# Mutations at the interface of a nanobody with ribonuclease VapC

The target is VapC, a bacterial ribonuclease from a family of toxin–antitoxin systems.

Target sequence: MTSRAVFVDTGAWVALRYRRDSRHTTARTLLERLHTDGLGLVTTEWVLAETVTLLKARGAVDHAIALGEAMQSGQLGLFVESTPDRRRKAWQLFRRYRARAVGYVDCTSFAIMEELALRSYFGFDDDFAKAGFVAYG

Starting nanobody: EVQLVESGGGLVQPGGSLRLSCAASDYTDSIFIMGWYRQAPGKGREFVAAIGNLGTTRYADSVKGRFTISRDNSKNTVYLQMNSLRAEDTAVYYCAAMVRGYNEYDYWGQGTQVTVSS

Folding the sequences together gives this model.
């Protein structure tokens, strides 16, 4: 049986690792609660790419490197990699969302969340709630 | 409380087709994931296919290419189109609904018999 887990989006990672992010304290409190609740974390190769690019752009390249290495090693939870099937499913969603301001990385996250039966996310992007997912915390 | 009602089972020859339906009642919101499991006599219940609210599908390897799952969210109804049926597909097919997530199905139907026999 897969352990109970929460999907972690870019906004949560940035808030955790960029101390000047206005949501830093909130993100740390939620992460501690996730740990206390015994919930696993899940993130993806696409979220990695988006997160480290943003952190570097904000002058936090050392945090980007450390976080990216921790994600890829599995130290921070399940790290989901791209596959041809996953790309195809994410692209189908991207096409369906053509009339909405929903980015491609969000579509990859939605597809992975449905594949892994994860309804809960740790993040601050309202597009997840609009797509029917439930914010942790 | 969600109630699931399956229909569309029956007797069919090898190579034939059937279409199963499962309607969810007593639920006003979209169900996160709906799926199909099957159980042959003397065996455990096994995964067949699932589809998420956004249309993401999963299939057991044994049915890929032959079965297609689809969903009408306005009716909270899931369908399983079964083509190129084989004797090994004979089973009671159960509809399942996941509302809360965490890879746990919260509701199960009573099942519909599919028999593939010459």
């Amino acid at each position: 049986m897969t352990s109970r887990a929460v999907f972690v989006d870019t906004g949560a990672w940035v808030a955790l690792r960029y101390r000047r992010d206005s949501r830093h304290t909130t993100a740390r409190t939620l992460l501690e609660r996730l740990h206390t609740d015994g919930l696993g974390l899940v993130t993806t190769e696409w979220v990695l790419a988006e997160t480290v690019t943003l952190l570097k752009a904000r002058g936090a390249v050392d945090h980007a490197i450390a976080l990216g290495e921790a994600m890829q090693s599995g130290q921070l939870g399940l790290f989901v990699e791209s596959t041809p099937d996953r790309r195809r499913k994410a692209w189908q969603l991207f096409r369906r969302y053509r009339a909405r301001a929903v980015g491609y990385v969000d579509c990859t996250s939605f597809a992975i969340m449905e594949e892994l039966a994860l309804r809960s996310y740790f993040g601050f992007d309202d597009d997840f709630a609009k797509a029917g997912f439930v914010a942790y915390g | 409380e969600v109630q699931l009602v399956e229909s569309g089972g029956g007797l069919v020859q090898p190579g034939g087709s059937l279409r199963l339906s499962c309607a969810a009642s007593d639920y006003t919101d979209s169900i996160f994931i709906m799926g199909w499991y099957r159980q042959a006599p003397g065996k455990g219940r096994e995964f067949v296919a699932a589809i998420g609210n956004l249309g993401t599908t999963r299939y057991a390897d044994s049915v890929k290419g032959r079965f297609t799952i689809s969903r009408d969210n306005s009716k909270n109804t899931v369908y399983l189109q079964m083509n190129s049926l084989r004797a090994e597909d004979t089973a009671v097919y159960y509809c399942a609904a996941m509302v809360r997530g965490y890879n746990e199905y919260d509701y199960w139907g009573q099942g519909t018999q599919v028999t593939v026999s010459s």

The site combines a helical face (K89, L93, R96, F110, A111, E114, E115), the A117–R119 loop, nearby F133, and the N-terminal residues R4 and A5. All structures here are modelled, and every statement about binding is a prediction drawn from them, not a measurement.

Nanobody positions are numbered sequentially along the chain. Each mutant is built from and compared with the reference, the best design so far, which is initially the starting nanobody.

## CDR2 and CDR3 beside E114 and A117

The first mutant combines N53G in CDR2 with Y102W in CDR3, and predicted binding is much weaker. In the reference, N53 makes a backbone hydrogen bond to target E114, while Y102 rests on target R4 and hydrogen-bonds to S120 and the A117 backbone. The mutant has no reliable pose, so neither mutation can be singled out.

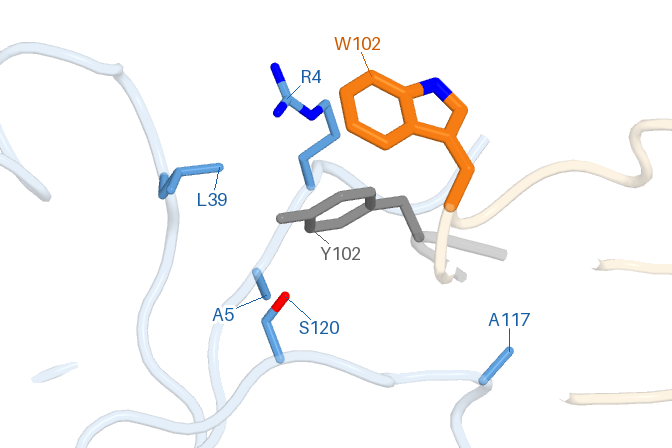
Y102W overlaid on the reference pose near R4, A5 and S120, with the old side chain gray, the new one orange and target residues blue. Dashes in these pictures mark polar contacts in a single prediction; the text goes by what most predictions agree on, which may be fewer bonds.

G52R is computed to be strongly unfavorable. G52 only grazes target E114, and although arginine could in principle pair with that acid, the model cannot place the mutant dependably. There may be no room for so long a side chain.

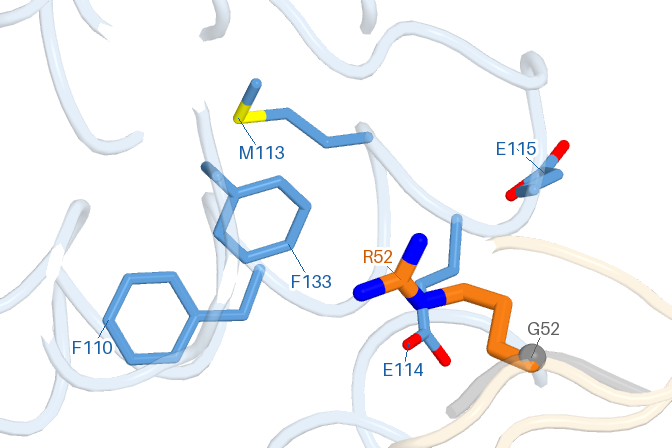
G52R overlaid on the reference pose near target M113, E114 and E115.

With M98D, predicted binding is essentially unchanged. Aspartate gives up most of methionine's packing on target A117, but binder E104 gains a salt bridge to target R4, and binder L54 a backbone hydrogen bond to K89. These gains may offset the loss. The reference keeps M98.

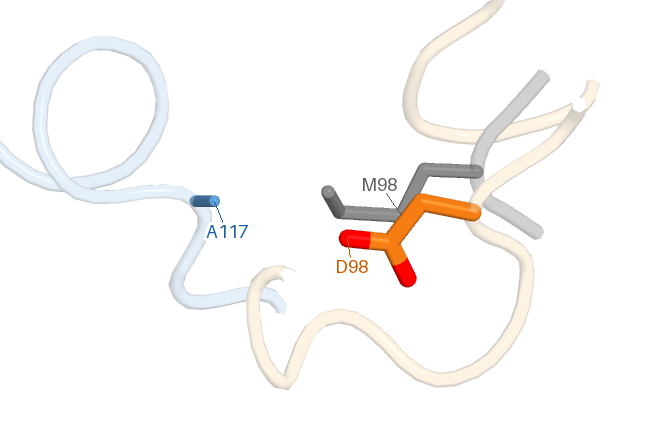
M98D beside target A117.

## CDR1 and the surface around F133

F32Y with I33E makes predicted binding far weaker. Binder F32 lies against target A117, L118, R119 and F133, and I33 also covers A117. No credible complex forms, perhaps because a hydroxyl and a charge are costly additions to a largely nonpolar contact.

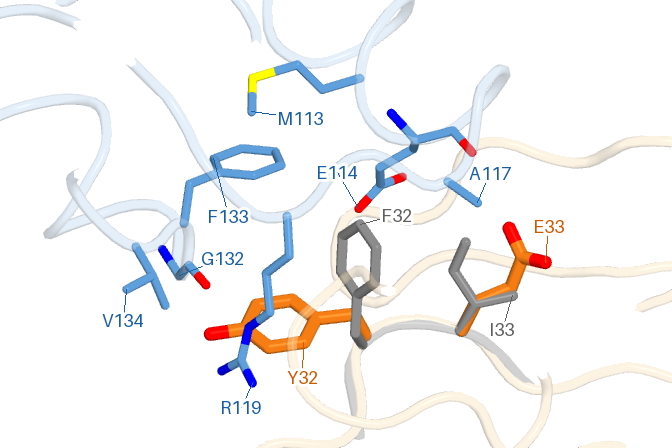
F32Y and I33E overlaid on the reference pose near target A117, R119 and F133.

The pairing of I33P and R100S is likewise computed to be very unfavorable, and the pose becomes uncertain. Binder R100 hardly reaches target R119, whereas I33 sits on A117. Proline could distort CDR1, though its effect is not tested alone.

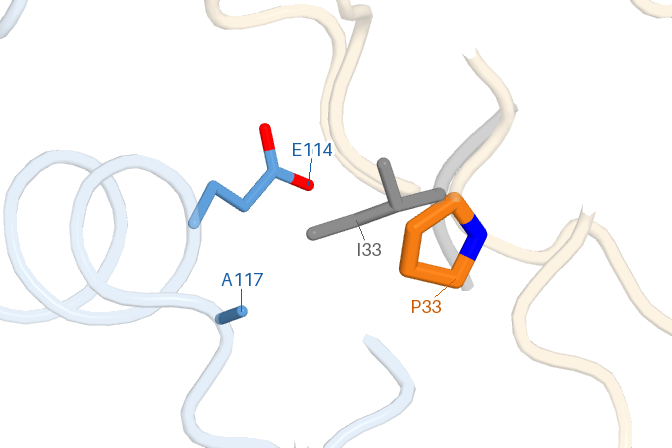
I33P overlaid on the reference pose near target E114 and A117.

Predicted binding is also much weaker for F32A with L54K, which yields no dependable pose. Both original residues contact target F133, and L54 also packs against F110 and E114. Alanine removes a ring and lysine brings charge to a hydrophobic patch, so either could be responsible.

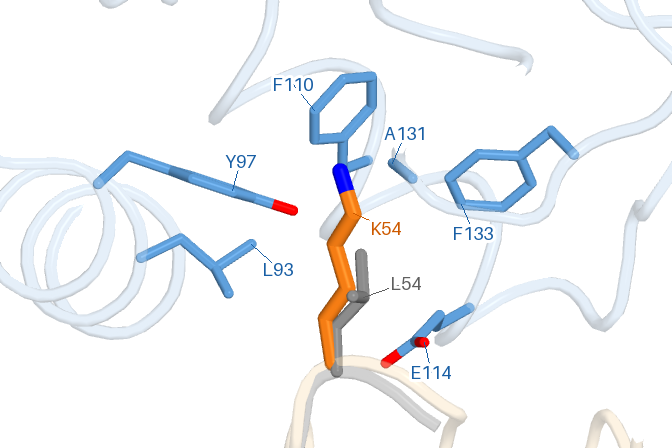
L54K overlaid on the reference pose near target F110, E114 and F133.

## The helical face and its flanks

T56I with V99S gives stronger predicted binding. Threonine packs on target E114 and hydrogen-bonds to it through both side chain and backbone. Isoleucine keeps the backbone bond and extends the packing to K89, A111 and E115. S99 preserves valine's backbone bond to target R119, and binder Y102 now reaches L39. Wider nonpolar coverage of the helices plausibly explains the gain, although V99S may contribute. Both mutations enter the reference.

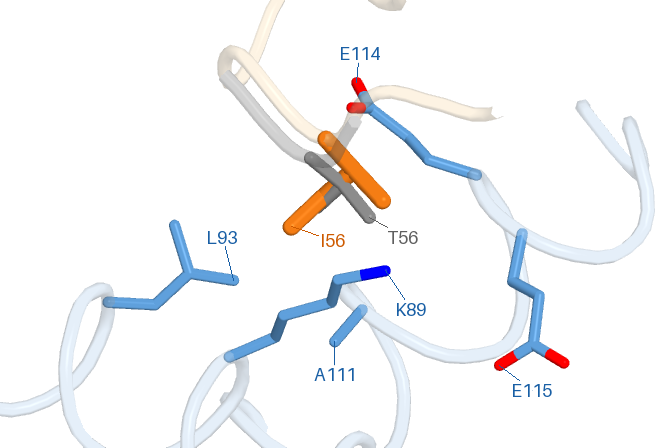
T56I among target K89, L93, A111, E114 and E115.

F32W with N53R is computed to be unfavorable. Tryptophan still covers the target's A117–R119 loop but lacks the contacts with E114 and F133 that phenylalanine makes in this reference. R53 retains the backbone bond to E114 without adding a salt bridge. The larger ring may fit less well, but the mutations are not separated.

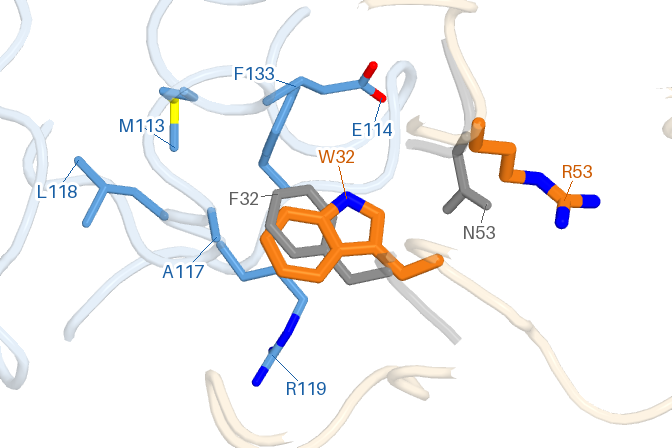
F32W and N53R near target E114, A117, R119 and F133.

G52S leaves predicted binding far weaker, with no trustworthy pose. Since even serine fails at this marginal contact with target E114, the position probably needs glycine's small size or its freedom of backbone conformation.

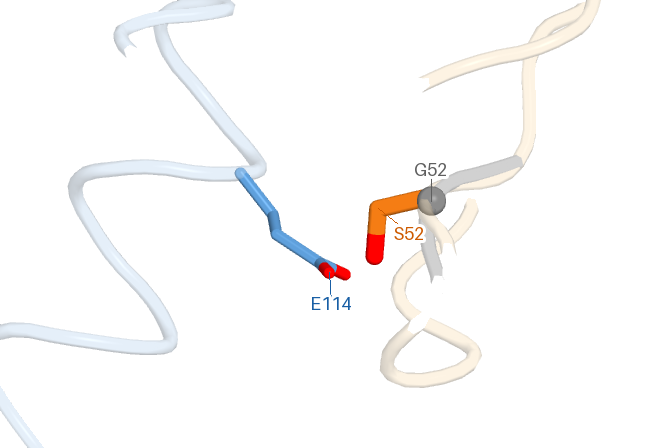
G52S overlaid on the reference pose beside target E114.

N53G together with Y102F is computed to be favorable. Glycine maintains the backbone bond to target E114, which needs no side chain. Phenylalanine keeps tyrosine's packing on R4 and L39 and adds A5. Elsewhere, binder E104 forms a salt bridge with target R4, while L54 loses contact with L93. A closer fit at the N-terminal strand may be the benefit, though the credit cannot be divided. The reference adopts both mutations.

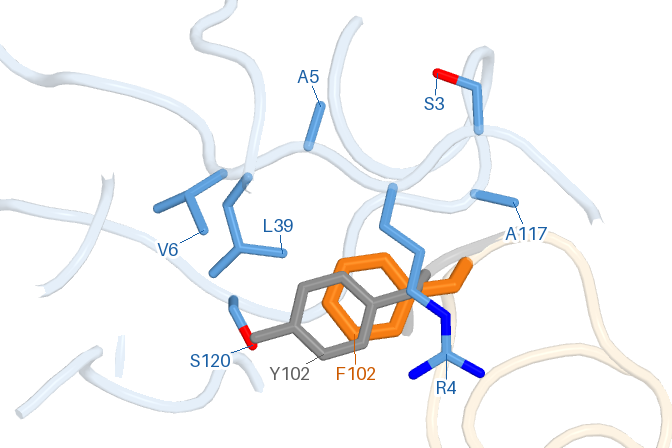
Y102F among target R4, A5, L39 and S120.

When I56T and S99V restore the starting residues at those positions, predicted binding is much weaker. I56 had covered target K89, L93, A111 and E114, and S99 had bonded to R119. The model no longer settles on a pose, suggesting that G53 and F102 depend on at least one of them.

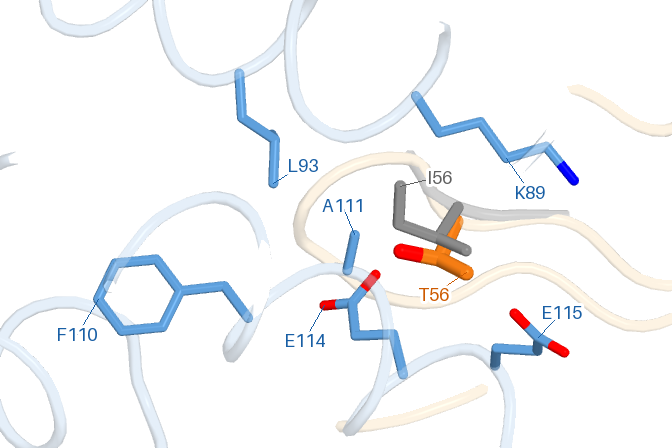
I56T overlaid on the reference pose near target K89, L93, A111 and E114.

S30N with I56F is computed to be strongly unfavorable. Asparagine loses serine's hydrogen bond to target R119. F56 touches the same helical residues as isoleucine, but binder T57 loses its backbone bond to K89, R58 its packing on E115, and E104 its salt bridge to R4. The bulkier ring may displace its neighbors, although S30N could matter as much.

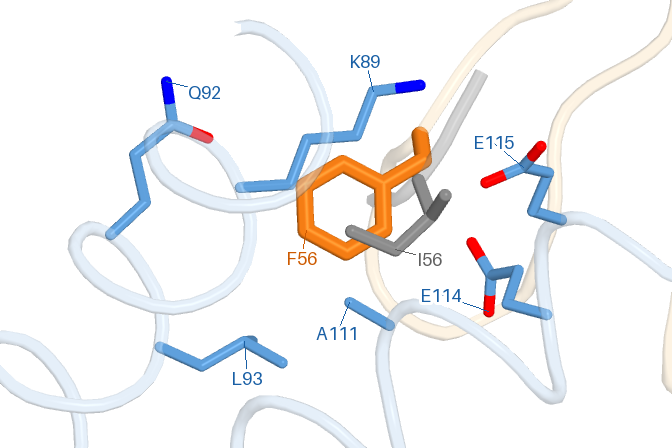
I56F among target K89, L93, A111 and E114.

## Around the A117–R119 loop

For S30A with F32L, predicted binding is far weaker and no convincing pose emerges. Alanine lacks the hydroxyl with which S30 can bond to target R119, and leucine lacks the flat face that F32 presents to the loop and F133. Either loss could account for the result.

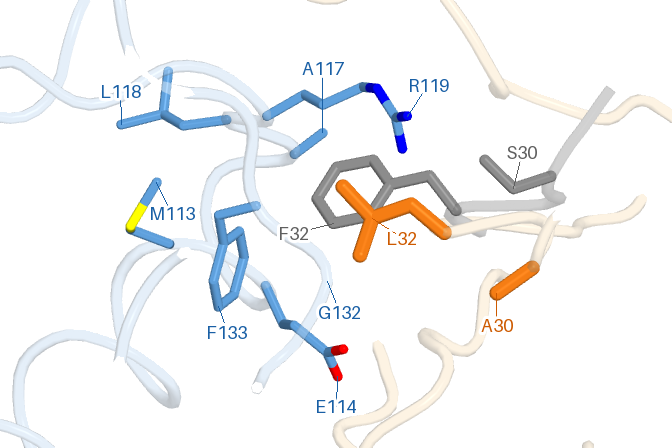
S30A and F32L near target A117, L118, R119 and F133.

G52R with R58H is computed to be highly unfavorable, again without a reliable pose. Histidine may not reproduce the packing of binder R58 on target E115, but G52R has already failed alone, so little is learned about position 58.

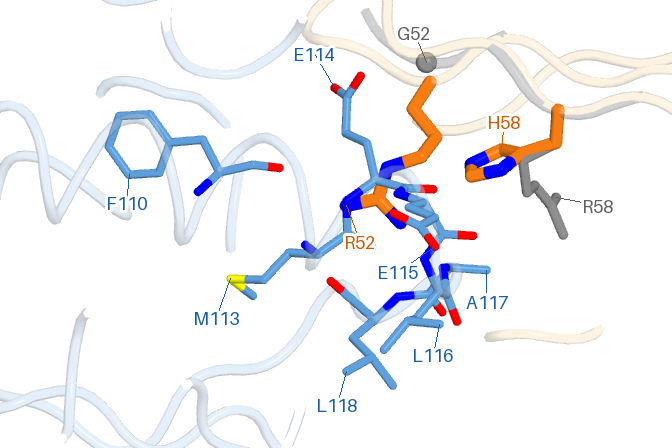
G52R and R58H overlaid on the reference pose near target E114 and E115.

Combining G52K and M98V also makes predicted binding much weaker and leaves the complex ill-defined. Valine shortens the side chain resting on target A117, yet aspartate was tolerated there earlier. The lost glycine beside E114 is the likelier cause.

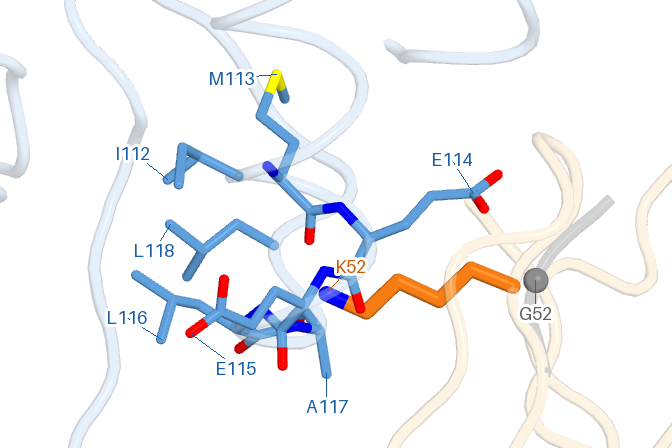
G52K overlaid on the reference pose near target M113, E114 and A117.

F32M alone is computed to be strongly unfavorable, with no dependable pose. Methionine is hydrophobic but flexible, so the target surface spanning E114, the loop and F133 appears to need the shape of the phenyl ring as well as its nonpolar character.

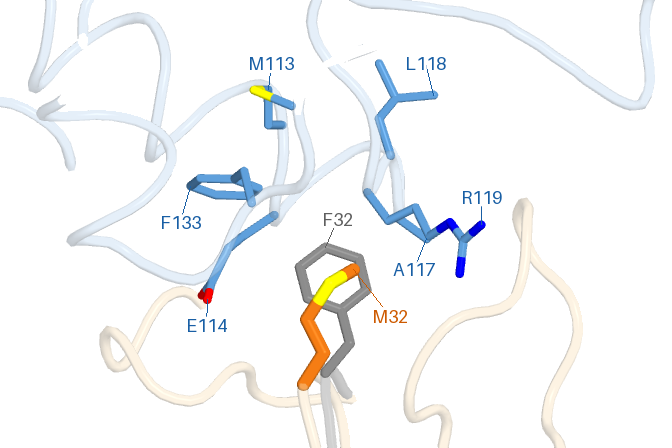
F32M near target E114, A117, R119 and F133.

## The helical face and the N-terminal strand

I56T with F102Y gives far weaker predicted binding and no secure pose. These mutations alter the packing both on the target helices and on R4, A5 and L39. Tyrosine worked in earlier references, whereas every mutant combining T56 with G53 has lost its pose. This suggests that G53 relies on isoleucine at 56, since S99 is present here and does not suffice.

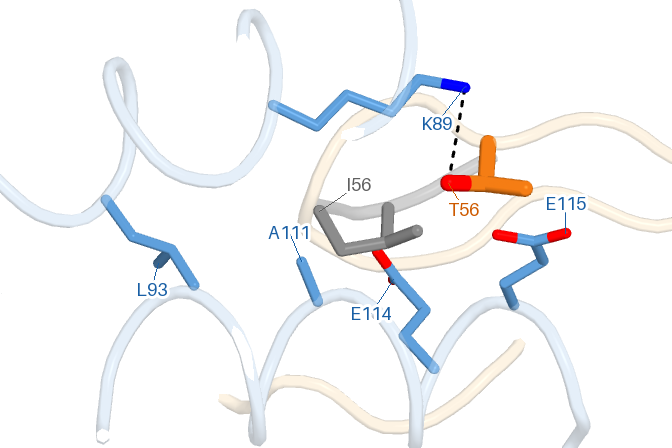
I56T near target K89, L93, A111 and E114.

With F102W, predicted binding is stronger. Tryptophan stays against target R4 and gives up packing on A5 and L39, but hydrogen-bonds to the A5 backbone and makes a backbone-to-backbone bond with A117. The indole NH, which phenylalanine lacks, probably helps anchor the ring. The first mutant also carried G53 and W102, and differs from this one only at 56 and 99, showing how much the outcome depends on context. F102W is retained.

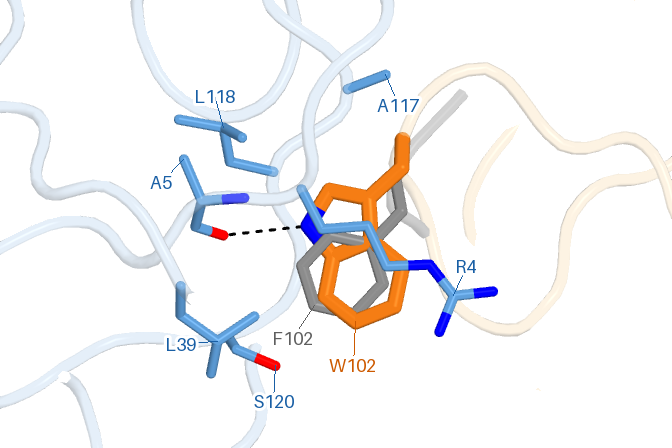
F102W among target R4, A5, L39 and A117.

## The assembled interface

This last mutant is the best design overall. It carries N53G, T56I, V99S and Y102W, has a confidently modelled interface, and is predicted to bind much more strongly than the starting nanobody.

Final nanobody: EVQLVESGGGLVQPGGSLRLSCAASDYTDSIFIMGWYRQAPGKGREFVAAIGGLGITRYADSVKGRFTISRDNSKNTVYLQMNSLRAEDTAVYYCAAMSRGWNEYDYWGQGTQVTVSS

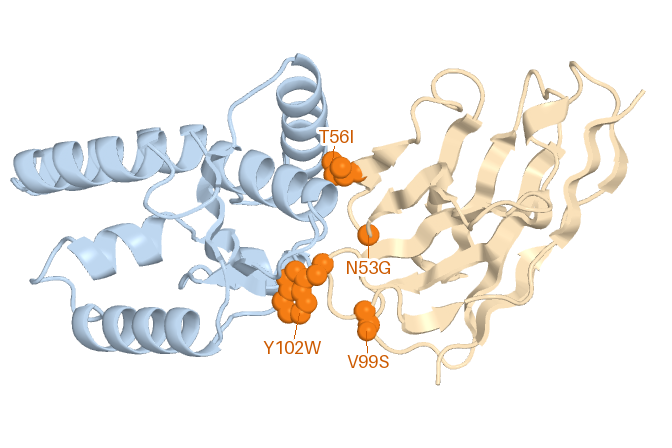
The final complex, with the target pale blue, the nanobody pale orange and side chains that differ from the start shown as orange spheres.

The predictions favor a binder that covers three areas of VapC. On the helical face, they favor isoleucine at 56 over target K89, L93 and A111, with L54 against F110 and F133 and the CDR2 backbone bonded to E114. Glycine suits position 52, and is accepted at 53 when I56 is present.

At the target's A117–R119 loop, they favor phenylalanine at 32, supported by I33 on A117 and by serines at 30 and 99, which make backbone hydrogen bonds to R119. Position 98 appears more forgiving. At the N-terminal strand, they favor tryptophan at 102, packed on target R4 and bonded to the A5 backbone, with binder E104 pairing with R4.

The clearest changes to avoid are any side chain at 52 and replacement of the phenyl ring at 32. Paired mutations argue more tentatively against charge at 33 or 54, proline at 33, and threonine or phenylalanine at 56.